User: The target is bacterial CP12.

Target sequence: MSDIQEKIEQARQEAHAISEEKGATSPDAAAAWDAVEELQAEAAHQRQQKSETEPFFGDYCSENPDAAECLIYDD

Starting binder: SRRARRERRALRLAKKRLQRLVERMLRANGGELSEESIRQAEQIIELADQPGASFEEILDRLLDFLQSVLSDEAADQAREPLRSIRRFYRRMAQ

Backbone model:
Amino acid sequence: MSDIQEKIEQARQEAHAISEEKGATSPDAAAAWDAVEELQAEAAHQRQQKSETEPFFGDYCSENPDAAECLIYDD
Amino acid sequence: SRRARRERRALRLAKKRLQRLVERMLRANGGELSEESIRQAEQIIELADQPGASFEEILDRLLDFLQSVLSDEAADQAREPLRSIRRFYRRMAQ
């Protein structure tokens, strides 16, 4: 399990607990869900960085859809 | 009460925006199973009507669902629209 996914799960549990204690629409609950969103954004950023370190085939096939190594056959 | 009416209206308006977003995303990116995925997403959105439900939790759960049925790239495109809907809901519910 990735470190960021573990942090997301912990943040979800905390947000749920705060929502039950103080109310789902309370400012404290909203802040707790903001923390979950920030971790989700970081996870997306990490995925983006991984894609950028391996972008060669992705960009290449988008610009060269007829290239032999990019052809897709019906299954 | 006045507060309860604002919260119900905010929920109704936010759900409508969420439903339209999900339909658009799943039809554009969901492939052969898009209609089934839309039905499943709508079931998640309807949980927001349950007593004591948290719209914030429903948004988080919906993002998880989208990540489970779409590519990482497509699901990541939902983050900003979902954030916008969340902020809209908070403003309407205050």

All structures and changes in binding here are predictions, not measurements.

Is the variant with aspartate 64 to glutamate, glutamine 67 to leucine and arginine 79 to methionine predicted to bind more strongly?

Advisor: Yes, it appears to, and it becomes the parent sequence. On binder helix 3, Glu64 keeps the salt bridge to target Arg12, while Leu67 packs against target Gln40 and makes a backbone hydrogen bond with Arg47, which Gln67 only grazed. On helix 4, Met79 meets target Glu37, whereas Arg79 lay against Gln40 and Ala41.

The pose shifts too: binder Glu7 and Asp72 gain target Thr25 and Gln48 respectively, while binder Asp76 loses target Ala44 and Arg47. No single change can take the credit.

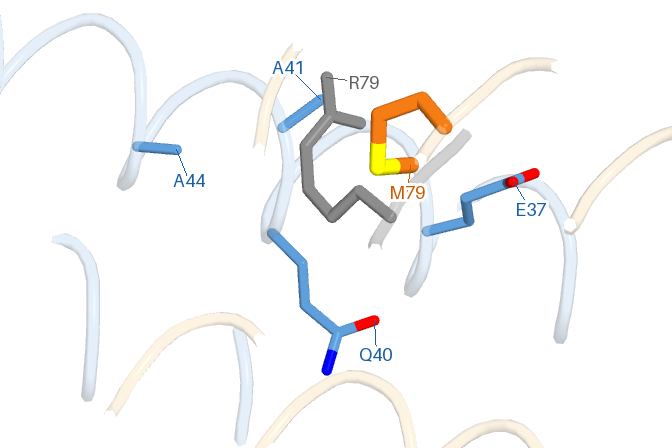
Arginine 79 to methionine near target Glu37, Gln40, Ala41 and Ala44, with the old side chain gray, the new orange and target residues blue. Here and below, any dashes link polar atoms that lie close in one sampled model; the text counts only contacts that most of the models share.

User: Do glutamate 56 to phenylalanine, aspartate 72 to glutamate and arginine 83 to tyrosine reduce predicted affinity?

Advisor: Yes, it seems to fall sharply, with no reliable placement on the target. In the parent sequence, Glu56 rests on target Trp33, while Asp72 and Arg83 form salt bridges with target Arg47 and Glu37. Tyrosine cannot supply that positive charge, though any of the changes could be responsible.

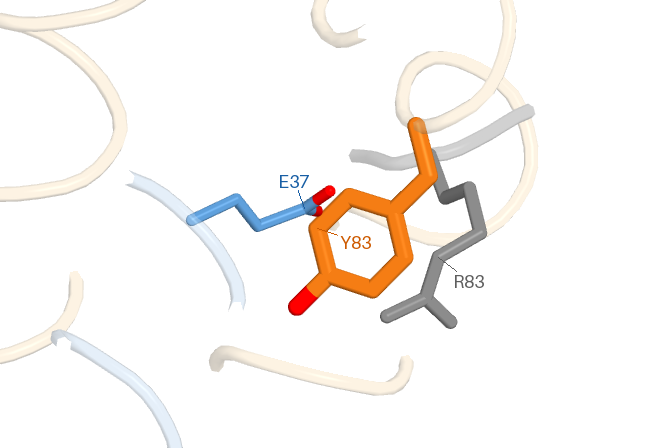
Arginine 83 to tyrosine beside target Glu37, overlaid on the parent pose.

User: Identify the impact of glutamate 7 to aspartate, aspartate 60 to valine and arginine 86 to glutamate.

Advisor: Predicted binding strength drops steeply, and the pose becomes uncertain. Binder Glu7 hydrogen-bonds to target Thr25, Asp60 engages target Arg12, Trp33 and Gln40, and Arg86 pairs with target Asp34 and Glu37. Removing one charge and reversing another beside acidic partners plausibly both hurt.

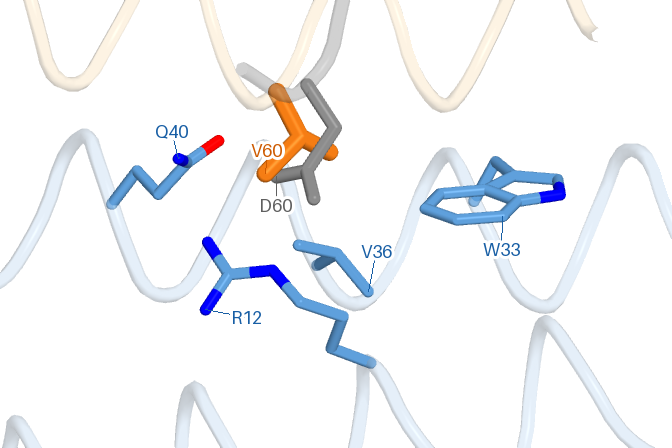
Aspartate 60 to valine near target Arg12, Trp33, Val36 and Gln40, overlaid on the parent pose.

User: Up, down or flat: binding after methionine 79 to phenylalanine?

Advisor: Far down, in the prediction, with no dependable pose. Met79 packs against target Glu37, and a rigid ring may not fit where flexible methionine or arginine does.

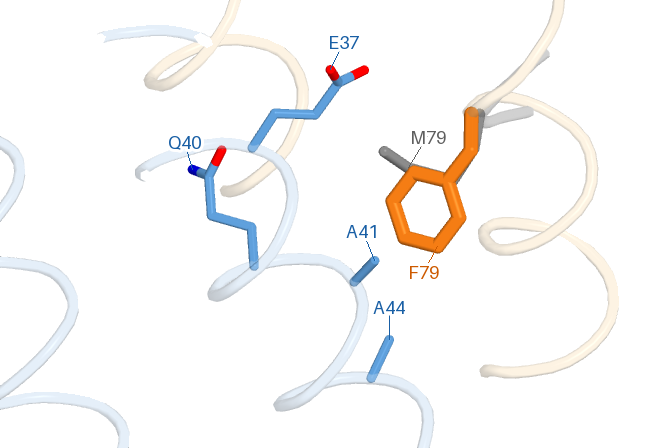
Methionine 79 to phenylalanine near target Glu37, Gln40, Ala41 and Ala44, overlaid on the parent pose.

User: Does glutamate 56 to tyrosine represent an improvement?

Advisor: No, a large predicted regression, leaving the docking unresolved. Glu56, on helix 3, lies against target Trp33. An aromatic partner for tryptophan sounds attractive, but this spot may prefer a slimmer, charged side chain.

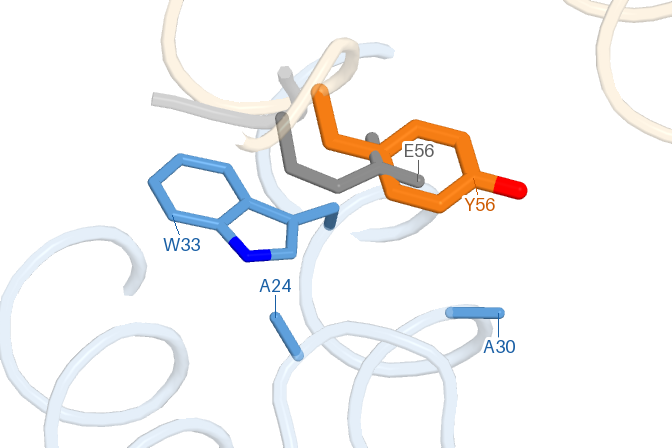
Glutamate 56 to tyrosine near target Ala24, Ala30 and Trp33.

User: With aspartate 72 to glutamate, arginine 83 to methionine and alanine 93 to serine, would you expect a stronger or weaker binder?

Advisor: Much weaker, as modelled, and without a settled pose. Methionine cannot reproduce Arg83's salt bridge to target Glu37, and Glu72 lengthens the side chain paired with target Arg47. Ala93 only brushes target Thr25. Their separate effects are unknown.

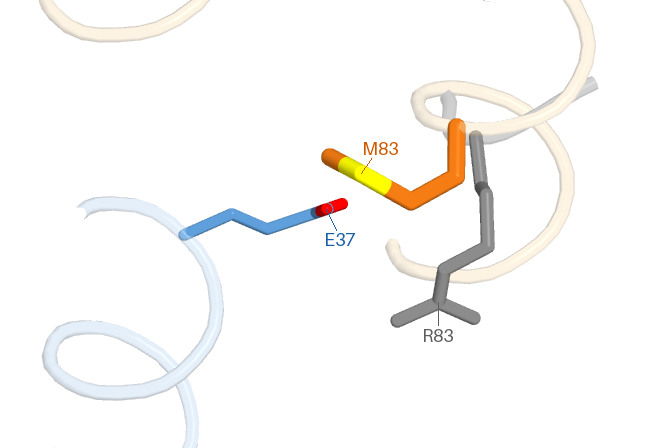
Arginine 83 to methionine beside target Glu37, overlaid on the parent pose.

User: Is the glutamate 57 to histidine variant predicted to bind more strongly?

Advisor: No, it appears far weaker and cannot be placed reliably. Glu57, on helix 3, hydrogen-bonds to target His16 and packs against both it and Trp33. Histidine probably cannot match that carboxylate's geometry.

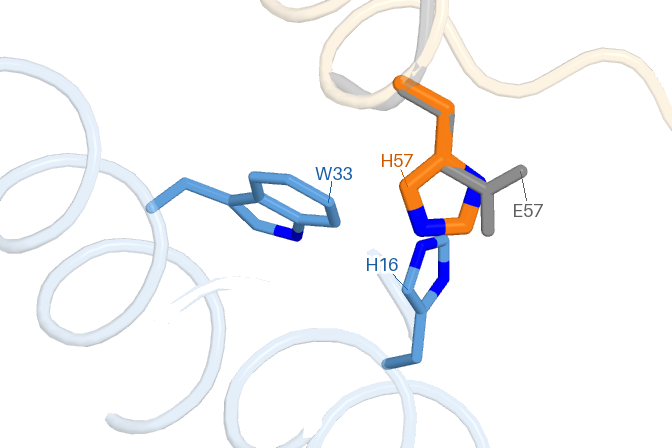
Glutamate 57 to histidine near target His16 and Trp33, overlaid on the parent pose.

User: Does arginine 83 to lysine reduce affinity?

Advisor: Yes, predicted affinity falls greatly, and no clear pose emerges. Lysine keeps the charge, so the salt bridge and packing with target Glu37 may depend on arginine's reach and broad guanidinium group.

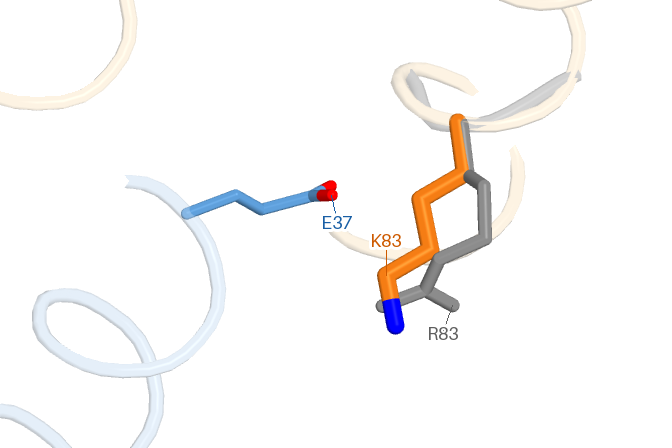
Arginine 83 to lysine beside target Glu37, overlaid on the parent pose.

User: What is the impact of glutamate 57 to asparagine?

Advisor: Computed binding strength decreases sharply, with the placement in doubt. Asparagine can hydrogen-bond but is shorter and neutral. Taken with histidine, this suggests the site at target His16 and Trp33 needs glutamate's reach, charge or both.

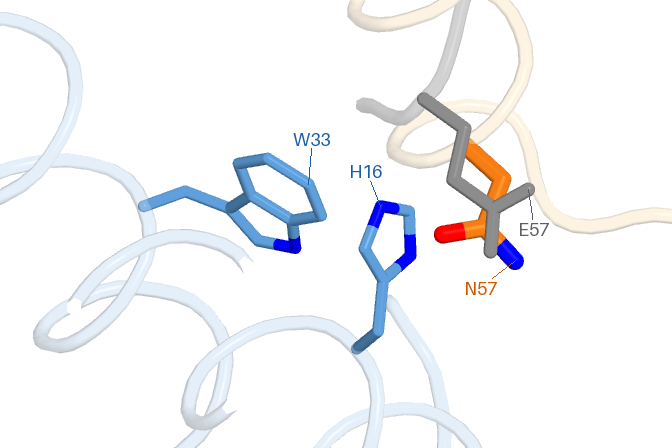
Glutamate 57 to asparagine near target His16 and Trp33.

User: Up, down or flat after alanine 93 to leucine?

Advisor: Up, by prediction, making this the new parent sequence. At the end of helix 4, alanine hardly reaches target Thr25, whereas leucine packs against it. The larger nonpolar side chain likely fills a gap at the interface's edge.

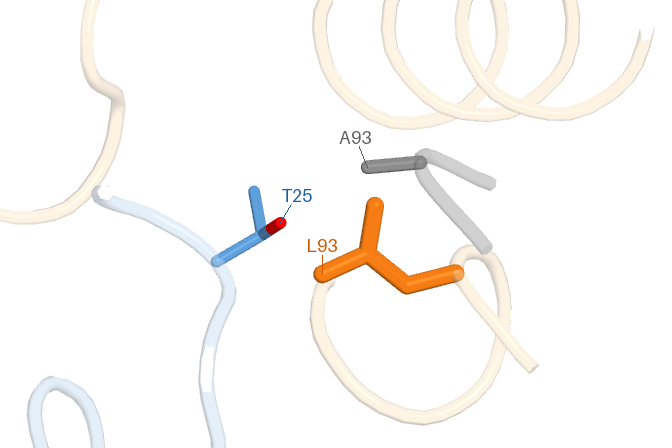
Alanine 93 to leucine beside target Thr25.

User: Is the variant with glutamate 7 to arginine, glutamate 56 to leucine and alanine 75 to aspartate an improvement?

Advisor: No, a major predicted regression with no trustworthy pose. The changes replace the glutamates touching target Thr25 and Trp33, and add charge where Ala75 skims target Ala44 and Arg47. The cause cannot be singled out.

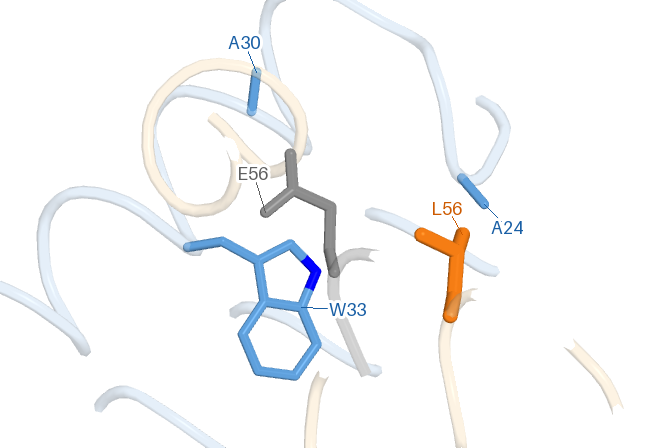
Glutamate 56 to leucine near target Ala24, Ala30 and Trp33, overlaid on the parent pose.

User: Stronger or weaker with aspartate 76 to tyrosine, arginine 83 to asparagine and arginine 90 to phenylalanine?

Advisor: Far weaker, the prediction says, with no firm docking. On helix 4, Asp76 touches target Gln48, Arg83 pairs with target Glu37, and Arg90 pairs with target Asp34 while hydrogen-bonding to Ala30's backbone. Losing both arginines probably costs this helix its hold on the acidic patch.

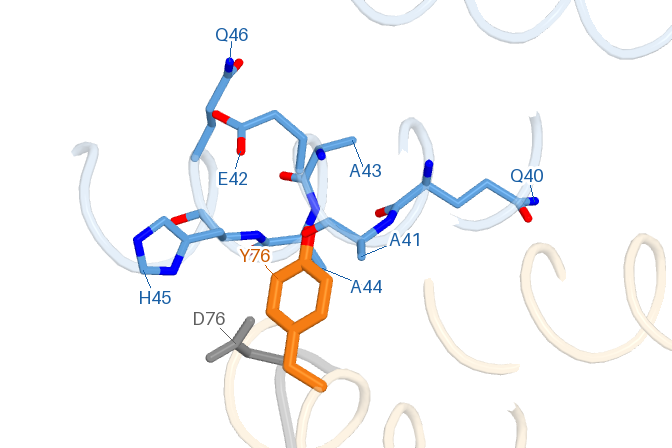
Aspartate 76 to tyrosine near target Gln40 through Gln46, overlaid on the parent pose.

User: Is the leucine 63 to valine variant predicted to bind more strongly?

Advisor: Yes, it appears stronger, and it is carried forward. Both side chains pack against target Gln40 from helix 3, but binder Asp76 now regains target Ala44. The smaller valine may let the helices settle closer.

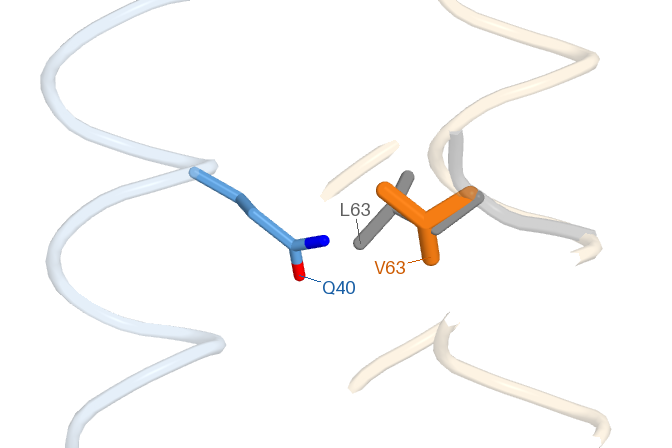
Leucine 63 to valine beside target Gln40, with the old binder overlaid on the new pose.

User: Do serine 54 to aspartate, glutamate 56 to phenylalanine and proline 81 to arginine reduce affinity?

Advisor: Yes, modelled affinity drops greatly, and the pose is unclear. Ser54, in a loop, grazes target Ala24, and Pro81 has no lasting target contact. Replacing Glu56 against target Trp33 is a suspect, given the tyrosine result, but is not isolated here.

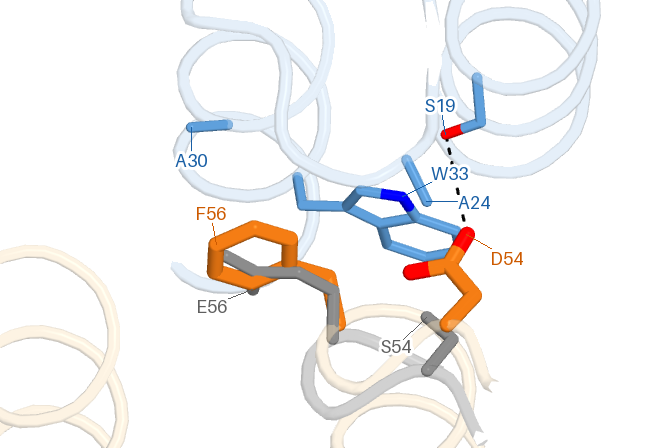
Glutamate 56 to phenylalanine and serine 54 to aspartate near target Ser19, Ala24, Ala30 and Trp33.

User: Identify the impact of proline 81 to arginine alone.

Advisor: Predicted binding strength decreases greatly. Neither side chain touches the target consistently, though binder Asp76 loses target Ala44. The contacts do not explain so large a drop; proline may help shape helix 4.

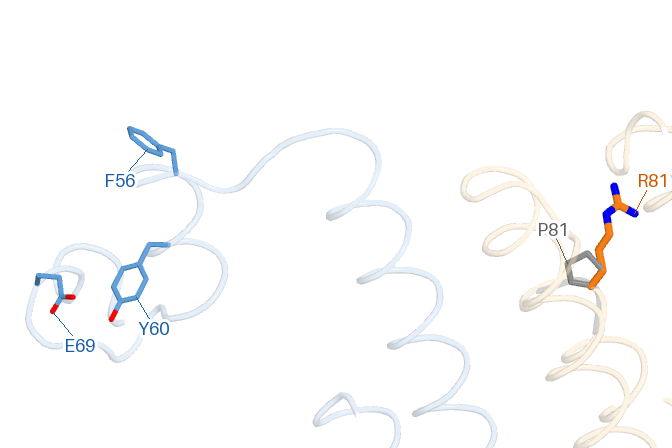
Proline 81 to arginine, with target Phe56, Tyr60 and Glu69.

User: Up, down or flat after leucine 67 to glutamine?

Advisor: Well down, as computed, with no convincing pose. Leu67's hydrogen bond with target Arg47 is a backbone one, so it does not readily explain the loss. Still, this reversal suggests leucine contributes to the first variant's gain.

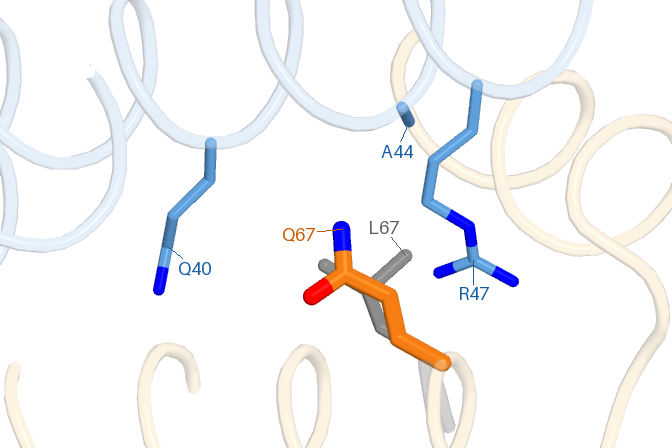
Leucine 67 to glutamine near target Gln40, Ala44 and Arg47, overlaid on the parent pose.

User: Which design is best overall, and what does this target want?

Advisor: The best carries Val63, Glu64, Leu67, Met79 and Leu93. It is predicted to bind far better than the start, with a confidently modelled interface.

Final sequence: SRRARRERRALRLAKKRLQRLVERMLRANGGELSEESIRQAEQIIELADQPGASFEEILDRLVEFLLSVLSDEAADQAMEPLRSIRRFYRRMLQ

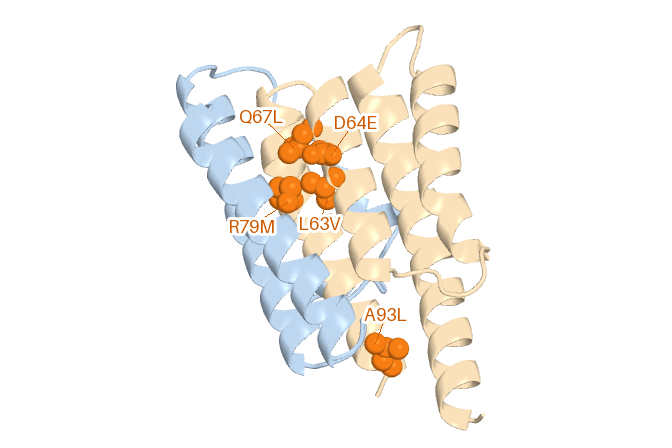
The final complex, with the target pale blue, the binder pale orange and side chains differing from the start as orange spheres.

The predictions favor matched charges along two binder helices. On helix 3, keep Glu56 and Glu57 against target Trp33, with Glu57 also reaching His16, and acids at 60 and 64 facing target Arg12. On helix 4, keep Asp72 at target Arg47 and arginines at 83, 86 and 90 facing target Glu37 and Asp34. Of these, only 56, 57 and 83 are changed individually.

Around them, the predictions favor moderately sized nonpolar side chains: Val63 on target Gln40, Leu67 near target Arg47, Met79 on target Gln40 and Ala41, and Leu93 on target Thr25. They disfavor aromatics at binder positions 56 and 79, histidine or asparagine at 57, glutamine at 67, arginine at 81, and even lysine at 83.